# Designing a minibinder for a STAS domain

A binder for this site on a STAS domain-containing protein from Acidihalobacter faces a mixed surface. Helices and loops place nonpolar side chains next to charged and polar ones, so burying the former risks stripping the latter of water without supplying new partners.

Target sequence: MDIVAERQGDRMQLSLMGDLDIYGVADIHAHLASALDEAATVSLDLSRVENVDAAGIQLLMAVKREAGHRDKTFALIHHSACVIEAIELCQLERFFGDPLVLRPAAGRRT

Starting minibinder, 63 residues: SEKKKIQLEALKENIEEFMKLPKKDLNDYFEYWKKLQIESEKNIEKLKEAIEKAKEYIKKLKQ

In silico complex, binder last:
Amino acid sequence: MDIVAERQGDRMQLSLMGDLDIYGVADIHAHLASALDEAATVSLDLSRVENVDAAGIQLLMAVKREAGHRDKTFALIHHSACVIEAIELCQLERFFGDPLVLRPAAGRRT
Amino acid sequence: SEKKKIQLEALKENIEEFMKLPKKDLNDYFEYWKKLQIESEKNIEKLKEAIEKAKEYIKKLKQ
């Protein structure tokens, strides 16, 4: 599992590659916590996540809560298929609040 | 897989309790859960036991 971070001002985007699971959650948490220390908005790109388990989802929930307590934004973007499946199975779409599907076909701004 | 689905369903059922876990205890919870999961990796019934132990662990940390 690899993590890449890119900072643009008050925003950071981290990209996670490989497994989001019990074996990686400690490292991933440390990187996300550090990102929340440095930026007001942290986005996590999940497009290269190949496997996810319950501990991985729990980690994301904990970081979302942590961001909210600090009045910071933590957003999930570009969900891979395994991540979408896990979020839908747990019915956590409203908890995370990020779109799990492609943007609306109409492309309406409002 | 069956084991991943069982774990995710148990997470759904225990979300409220998990979200009461203080930030300072998160790493200890993951280390305990990792140990239980390693012990359960061969057997669905042991996985169900591990899930129940993890739920009790969360309750103890809340108190």

Nothing was measured in a lab: all structures and outcomes were computed. Each mutant was built on, and compared with, the best design so far, called the baseline. Residues belong to the binder unless marked as the target's.

## Mutant 1

When Lys4Arg, Leu21Met and Leu26Phe were introduced, predicted binding was greatly weakened. Lys4 had hydrogen-bonded to target Asn51, the backbone of loop residue Leu21 had bonded to target Arg65, and Leu26 had rested against target His29 and Ala62. A rigid ring may have crowded that last spot, but the mutant could not be placed reliably.

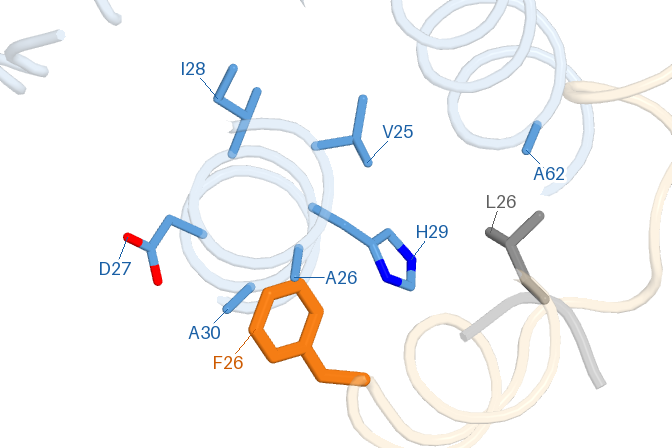
Leu26Phe, overlaid on the earlier pose near target His29 and Ala62, with the old side chain gray, the new one orange and target residues blue. In every panel, a dashed line is a polar contact in that particular model; only those that persist from model to model count as bonds in the text.

## Mutant 2

The predicted consequence of Glu9Met, Leu11Ile and Lys34Arg was much weaker binding. Ile11 kept leucine's partners, target Ala54, Ile57, Gln58 and Cys90, and position 9 still only grazed target Leu89. Arg34 retained target Ile22 but lost target Tyr23. Isoleucine branches close to the backbone and may suit the first helix less well, though the contacts hardly explained so large a drop.

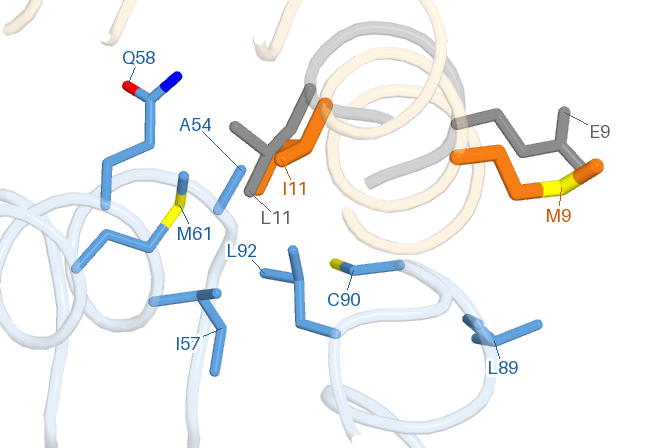
Leu11Ile and Glu9Met, with target Ala54, Ile57, Gln58, Leu89 and Cys90.

## Mutant 3

Per the model, binding after Lys12Arg, Leu21Lys and Ile38Thr moved sharply downward. Lys12 had lain against target Cys90 and Gln91, while Ile38 had only skimmed target Tyr23. Lysine at 21 could have brought positive charge near target Arg65, but no trustworthy complex emerged to check this.

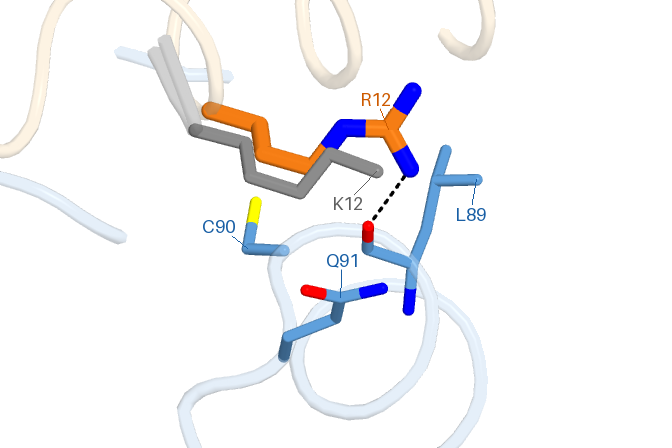
Lys12Arg beside target Leu89, Cys90 and Gln91.

## Mutant 4

For Phe18Ile, Lys23Arg and Gln37Leu, far weaker binding was computed. Phe18 had leaned on target Gln58, Lys23 had formed a salt bridge with target Glu66, and Gln37 had been peripheral. Arginine preserves the charge, so losing the ring is a plausible cause, although the mutant's position was unresolved.

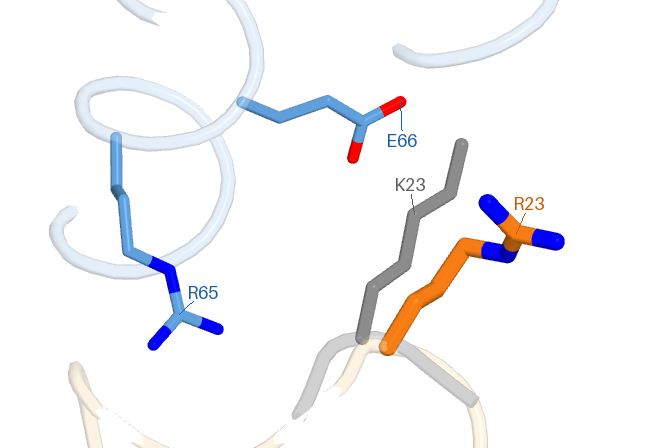
Lys23Arg, overlaid on the earlier pose near target Arg65 and Glu66.

## Mutant 5

With Lys4Ile, Lys12Arg, Met19Leu and Asn27Leu, predicted binding improved, and all four were carried forward. Ile4 traded the bond to target Asn51 for contact with target Asp53. Arg12 kept lysine's partners and hydrogen-bonded to the backbone of target Leu89, so it was not harmful in every setting. Leu19 still covered target Met61 and Phe95, and Leu27, on the second helix, settled against target Ala26 and His29. Extra nonpolar burial may have helped, but no edit was tested alone.

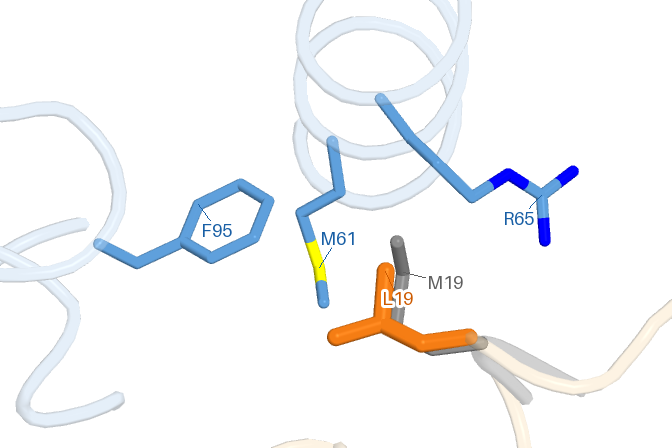
Met19Leu among target Met61, Arg65 and Phe95.

## Mutant 6

The modelled consequence of Gln7Met, Leu21Gln, Lys23Asn and Phe30Val was a large loss of binding, with no dependable pose. Gln7 had hydrogen-bonded to the backbone of target Ala54, which methionine's side chain cannot do, and Asn23 could not keep the salt bridge. Phe30 had filled a hydrophobic patch at target Ile22, Val25, Ala55, Gln58 and Leu59, where valine was probably too short.

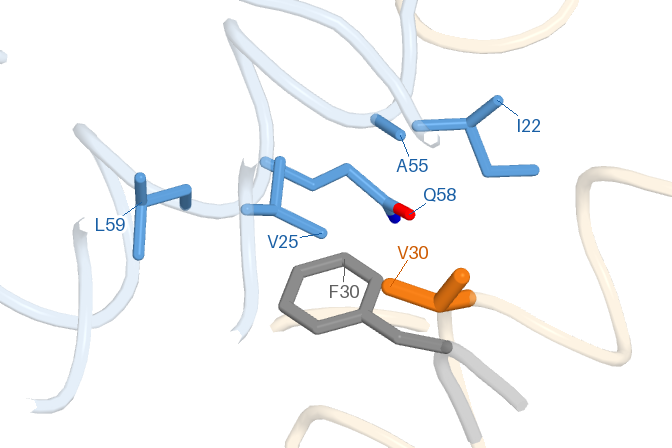
Phe30Val with target Ile22, Val25, Ala55, Gln58 and Leu59.

## Mutant 7

After Leu8Ile, Phe18Tyr and Tyr29Ala, predicted binding fell steeply. Leu8 had nestled against target Ala54, Ala86 and Cys90, while both aromatic rings had flanked target Gln58, with Tyr29 also hydrogen-bonding to it. Reshaping the leucine or stripping away a ring may have loosened this packing, but the new arrangement was uncertain.

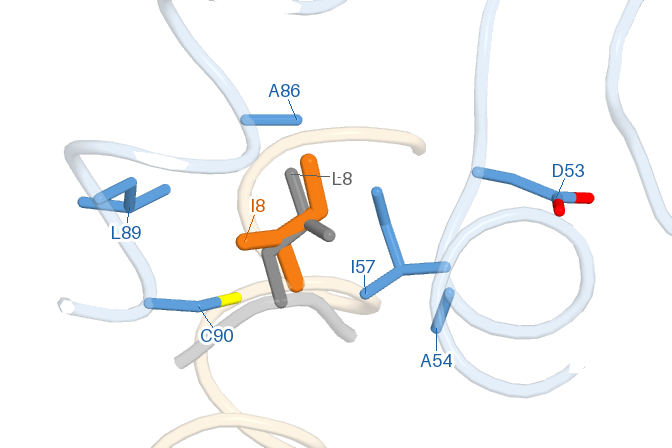
Leu8Ile near target Ala54, Ala86 and Cys90.

## Mutant 8

Much weaker binding was computed for Gln7Leu, Leu8Tyr, Leu11Phe and Leu19Met. Position 19 merely reverted, while position 7 lost its hydrogen-bonding amide. Leu8 and Leu11 had both met target Cys90, and two rings there may have held the first helix away from the surface. No credible placement was found.

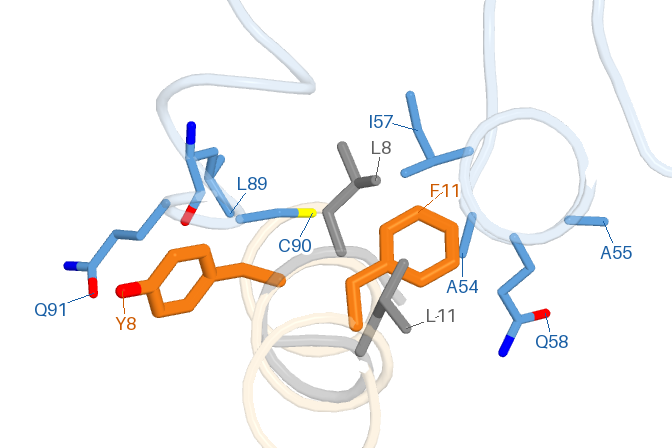
Leu8Tyr and Leu11Phe, overlaid on the earlier pose near target Ala54, Ile57, Gln58 and Cys90.

## Mutant 9

When Ile15Ala, Lys23Thr and Leu26Thr were introduced, predicted binding improved, making this the baseline. Ala15 largely withdrew from target Met61 and Leu92, and Thr23 gave up the salt bridge to target Glu66. Thr26 exchanged contact with target Ala62 for a hydrogen bond to target Arg65. Leu8, Leu11 and Leu19 each gained a partner, suggesting that smaller side chains let the helices settle differently.

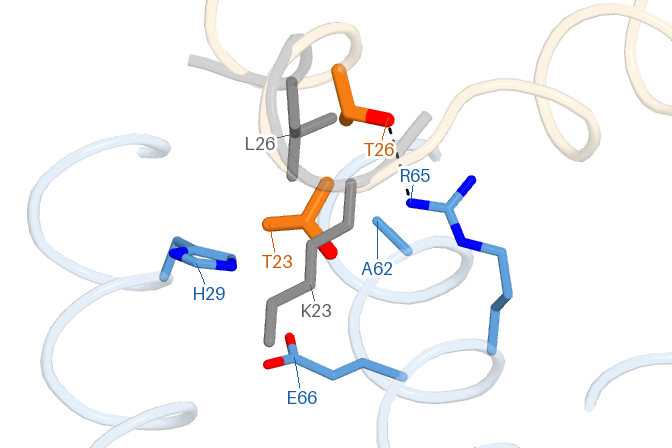
Lys23Thr and Leu26Thr with target His29, Ala62, Arg65 and Glu66.

## Mutant 10

The predicted consequence of Leu11Asn, Ala15Phe and Phe30Arg was severely weakened binding. Leu11 and Phe30 had each occupied a largely nonpolar patch, where burying an amide or a charge would be costly. Phe15 also added bulk where alanine had just reached target Met61. With no reliable pose, these remained inferences.

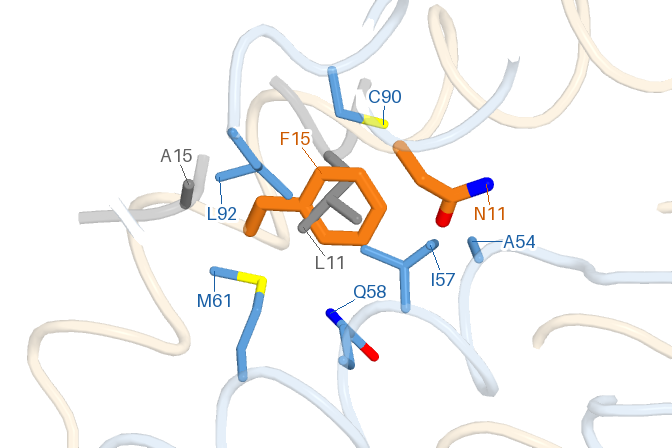
Leu11Asn and Ala15Phe near target Ile57, Met61, Cys90 and Leu92.

## Mutant 11

Per the model, binding after Ala15Ser, Leu19Tyr and Gln37Trp moved downward. Ser15 stayed marginal, and Tyr19 kept leucine's partners. Trp37 gained a hydrogen bond to target Tyr23 but left target Ile22. Meanwhile Leu8 lost target Cys90 and Leu11 lost target Met61, so the larger rings may have displaced the first helix.

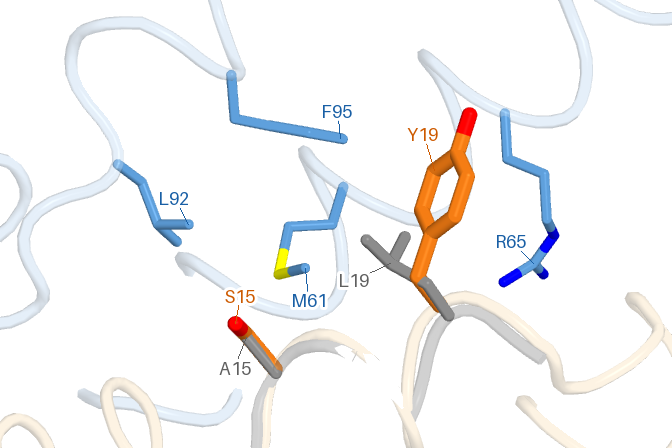
Leu19Tyr and Ala15Ser with target Met61, Arg65, Leu92 and Phe95.

## Mutant 12

Tighter binding was computed for Pro22Ser, Ile38Asp and Lys62Leu, and all three entered the baseline. Ser22, like proline, only brushed target Arg65. Neither position 38 nor position 62, on the third helix, held a lasting contact before or after. The contacts did not explain the gain, which might reflect the binder's own fold.

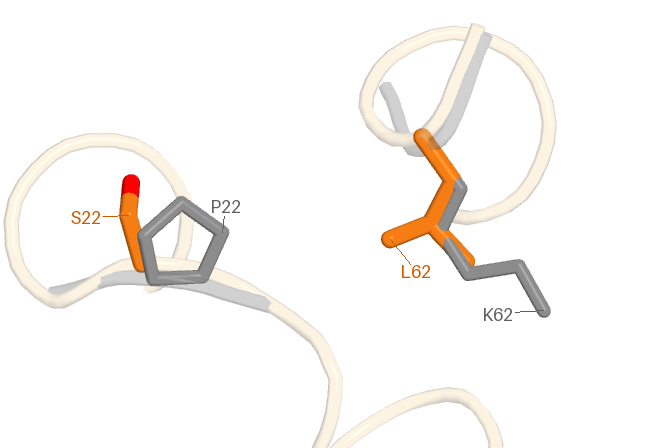
Pro22Ser and Lys62Leu, with no target residue near enough to draw.

## Mutant 13

With Ala15Leu, Leu21Met and Ser22Leu, predicted binding was greatly weakened. Leu15 reached target Met61 and Leu92, and Leu22 met target Met61 and Ala62. However, position 21 and Thr26 lost their hydrogen bonds to target Arg65, and Thr23 lost one it had by then formed with target Glu66. The added packing apparently came at the expense of this polar network.

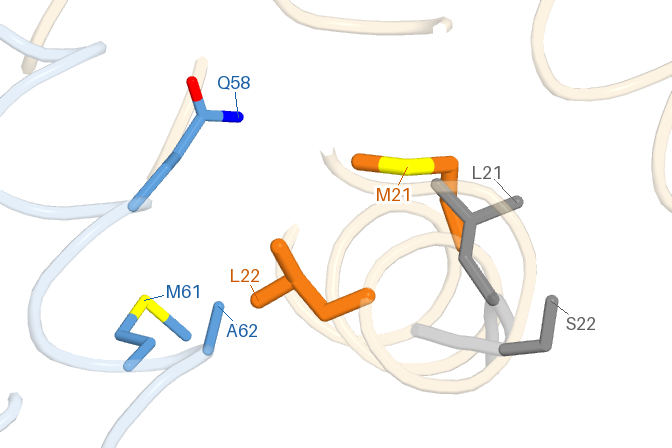
Ser22Leu and Leu21Met, with the old binder overlaid on the new pose near target Gln58, Met61 and Ala62.

## Mutant 14

The modelled consequence of Gln7Tyr, Arg12Gln, Leu19Trp and Tyr29Asn was far weaker binding, and the pose was indeterminate. Gln7 had been marginal, but Arg12 had lain along target Cys90 and Gln91, and Tyr29 against target Gln58. Tryptophan may have been too large for Leu19's place among target Met61, Arg65 and Phe95.

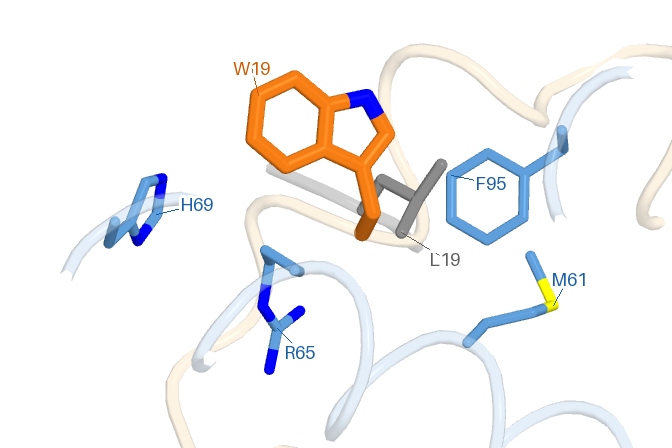
Leu19Trp, overlaid on the earlier pose near target Met61, Arg65 and Phe95.

## Mutant 15

After Lys5Arg, Asp28Lys, Tyr29Phe and Gln37Val, predicted binding moved neither up nor down, and the baseline stood. Arg5 leaned on target Leu89, and position 28 remained out of contact. Phe29 eased away from target Gln58 and Val37 from target Ile22 and Tyr23, while Asp38 hydrogen-bonded to that tyrosine. Small gains and losses may have cancelled.

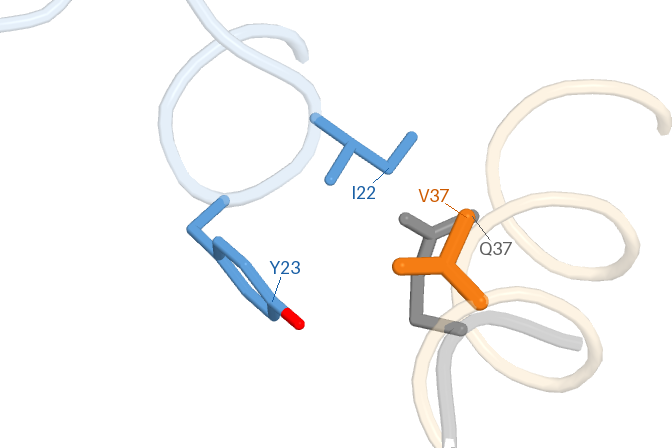
Gln37Val beside target Ile22 and Tyr23.

## Mutant 16

Essentially unaltered binding was computed for Leu27Phe, Phe30Leu and Gln37Leu, which were not kept. Leu30 held only target Ile22 and Ala55, and Leu37 made little contact. Phe27 reached target Val25 as well as His29, perhaps covering part of the space that Phe30 had vacated.

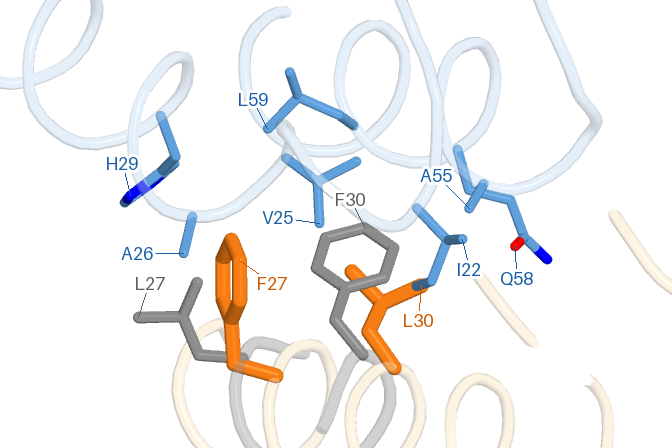
Phe30Leu and Leu27Phe with target Ile22, Val25, His29 and Ala55.

## What the target wants

Mutant 12 was the best design overall. It combined the edits of mutants 5, 9 and 12, had a confidently modelled interface, and was predicted to bind far better than the start.

Final sequence: SEKIKIQLEALRENAEEFLKLSTKDTLDYFEYWKKLQDESEKNIEKLKEAIEKAKEYIKKLLQ

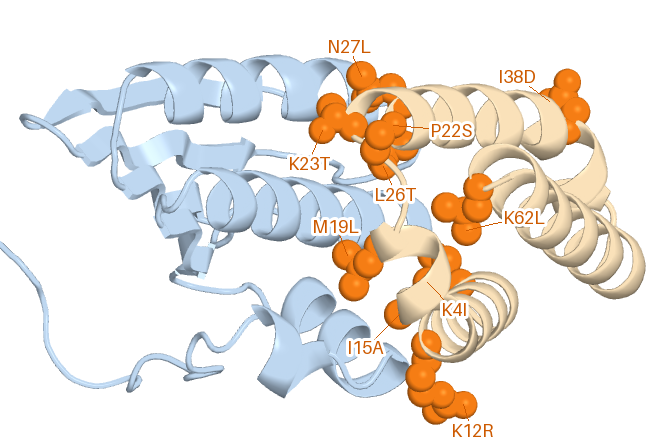
The final complex, with the target pale blue, the binder pale orange and side chains changed from the start as orange spheres.

Since edits always came in groups, preferences at single positions are inferences. On the first helix, the predictions favor leucines at 8 and 11 against the target's Ala54 to Met61 stretch and its Ala86, Leu89 and Cys90. They also favor Arg12 along target Gln91, a small Ala15, Phe18 against target Gln58 and Met61, and Leu19 over target Met61 and Phe95. On the second helix, they favor sizeable hydrophobic residues at 27 and 30, near target His29 and Val25, with Trp33 and Lys34 covering target Ile22. Between these patches, they favor hydrogen bonds from the Leu21 backbone and Thr26 to target Arg65, and from Thr23 to target Glu66.

The predictions argue against replacing Leu8, Leu11, Phe18 or Leu21, placing large rings at 19, or making position 30 small or charged. They also disfavor adding bulk around the loop at the cost of its hydrogen bonds.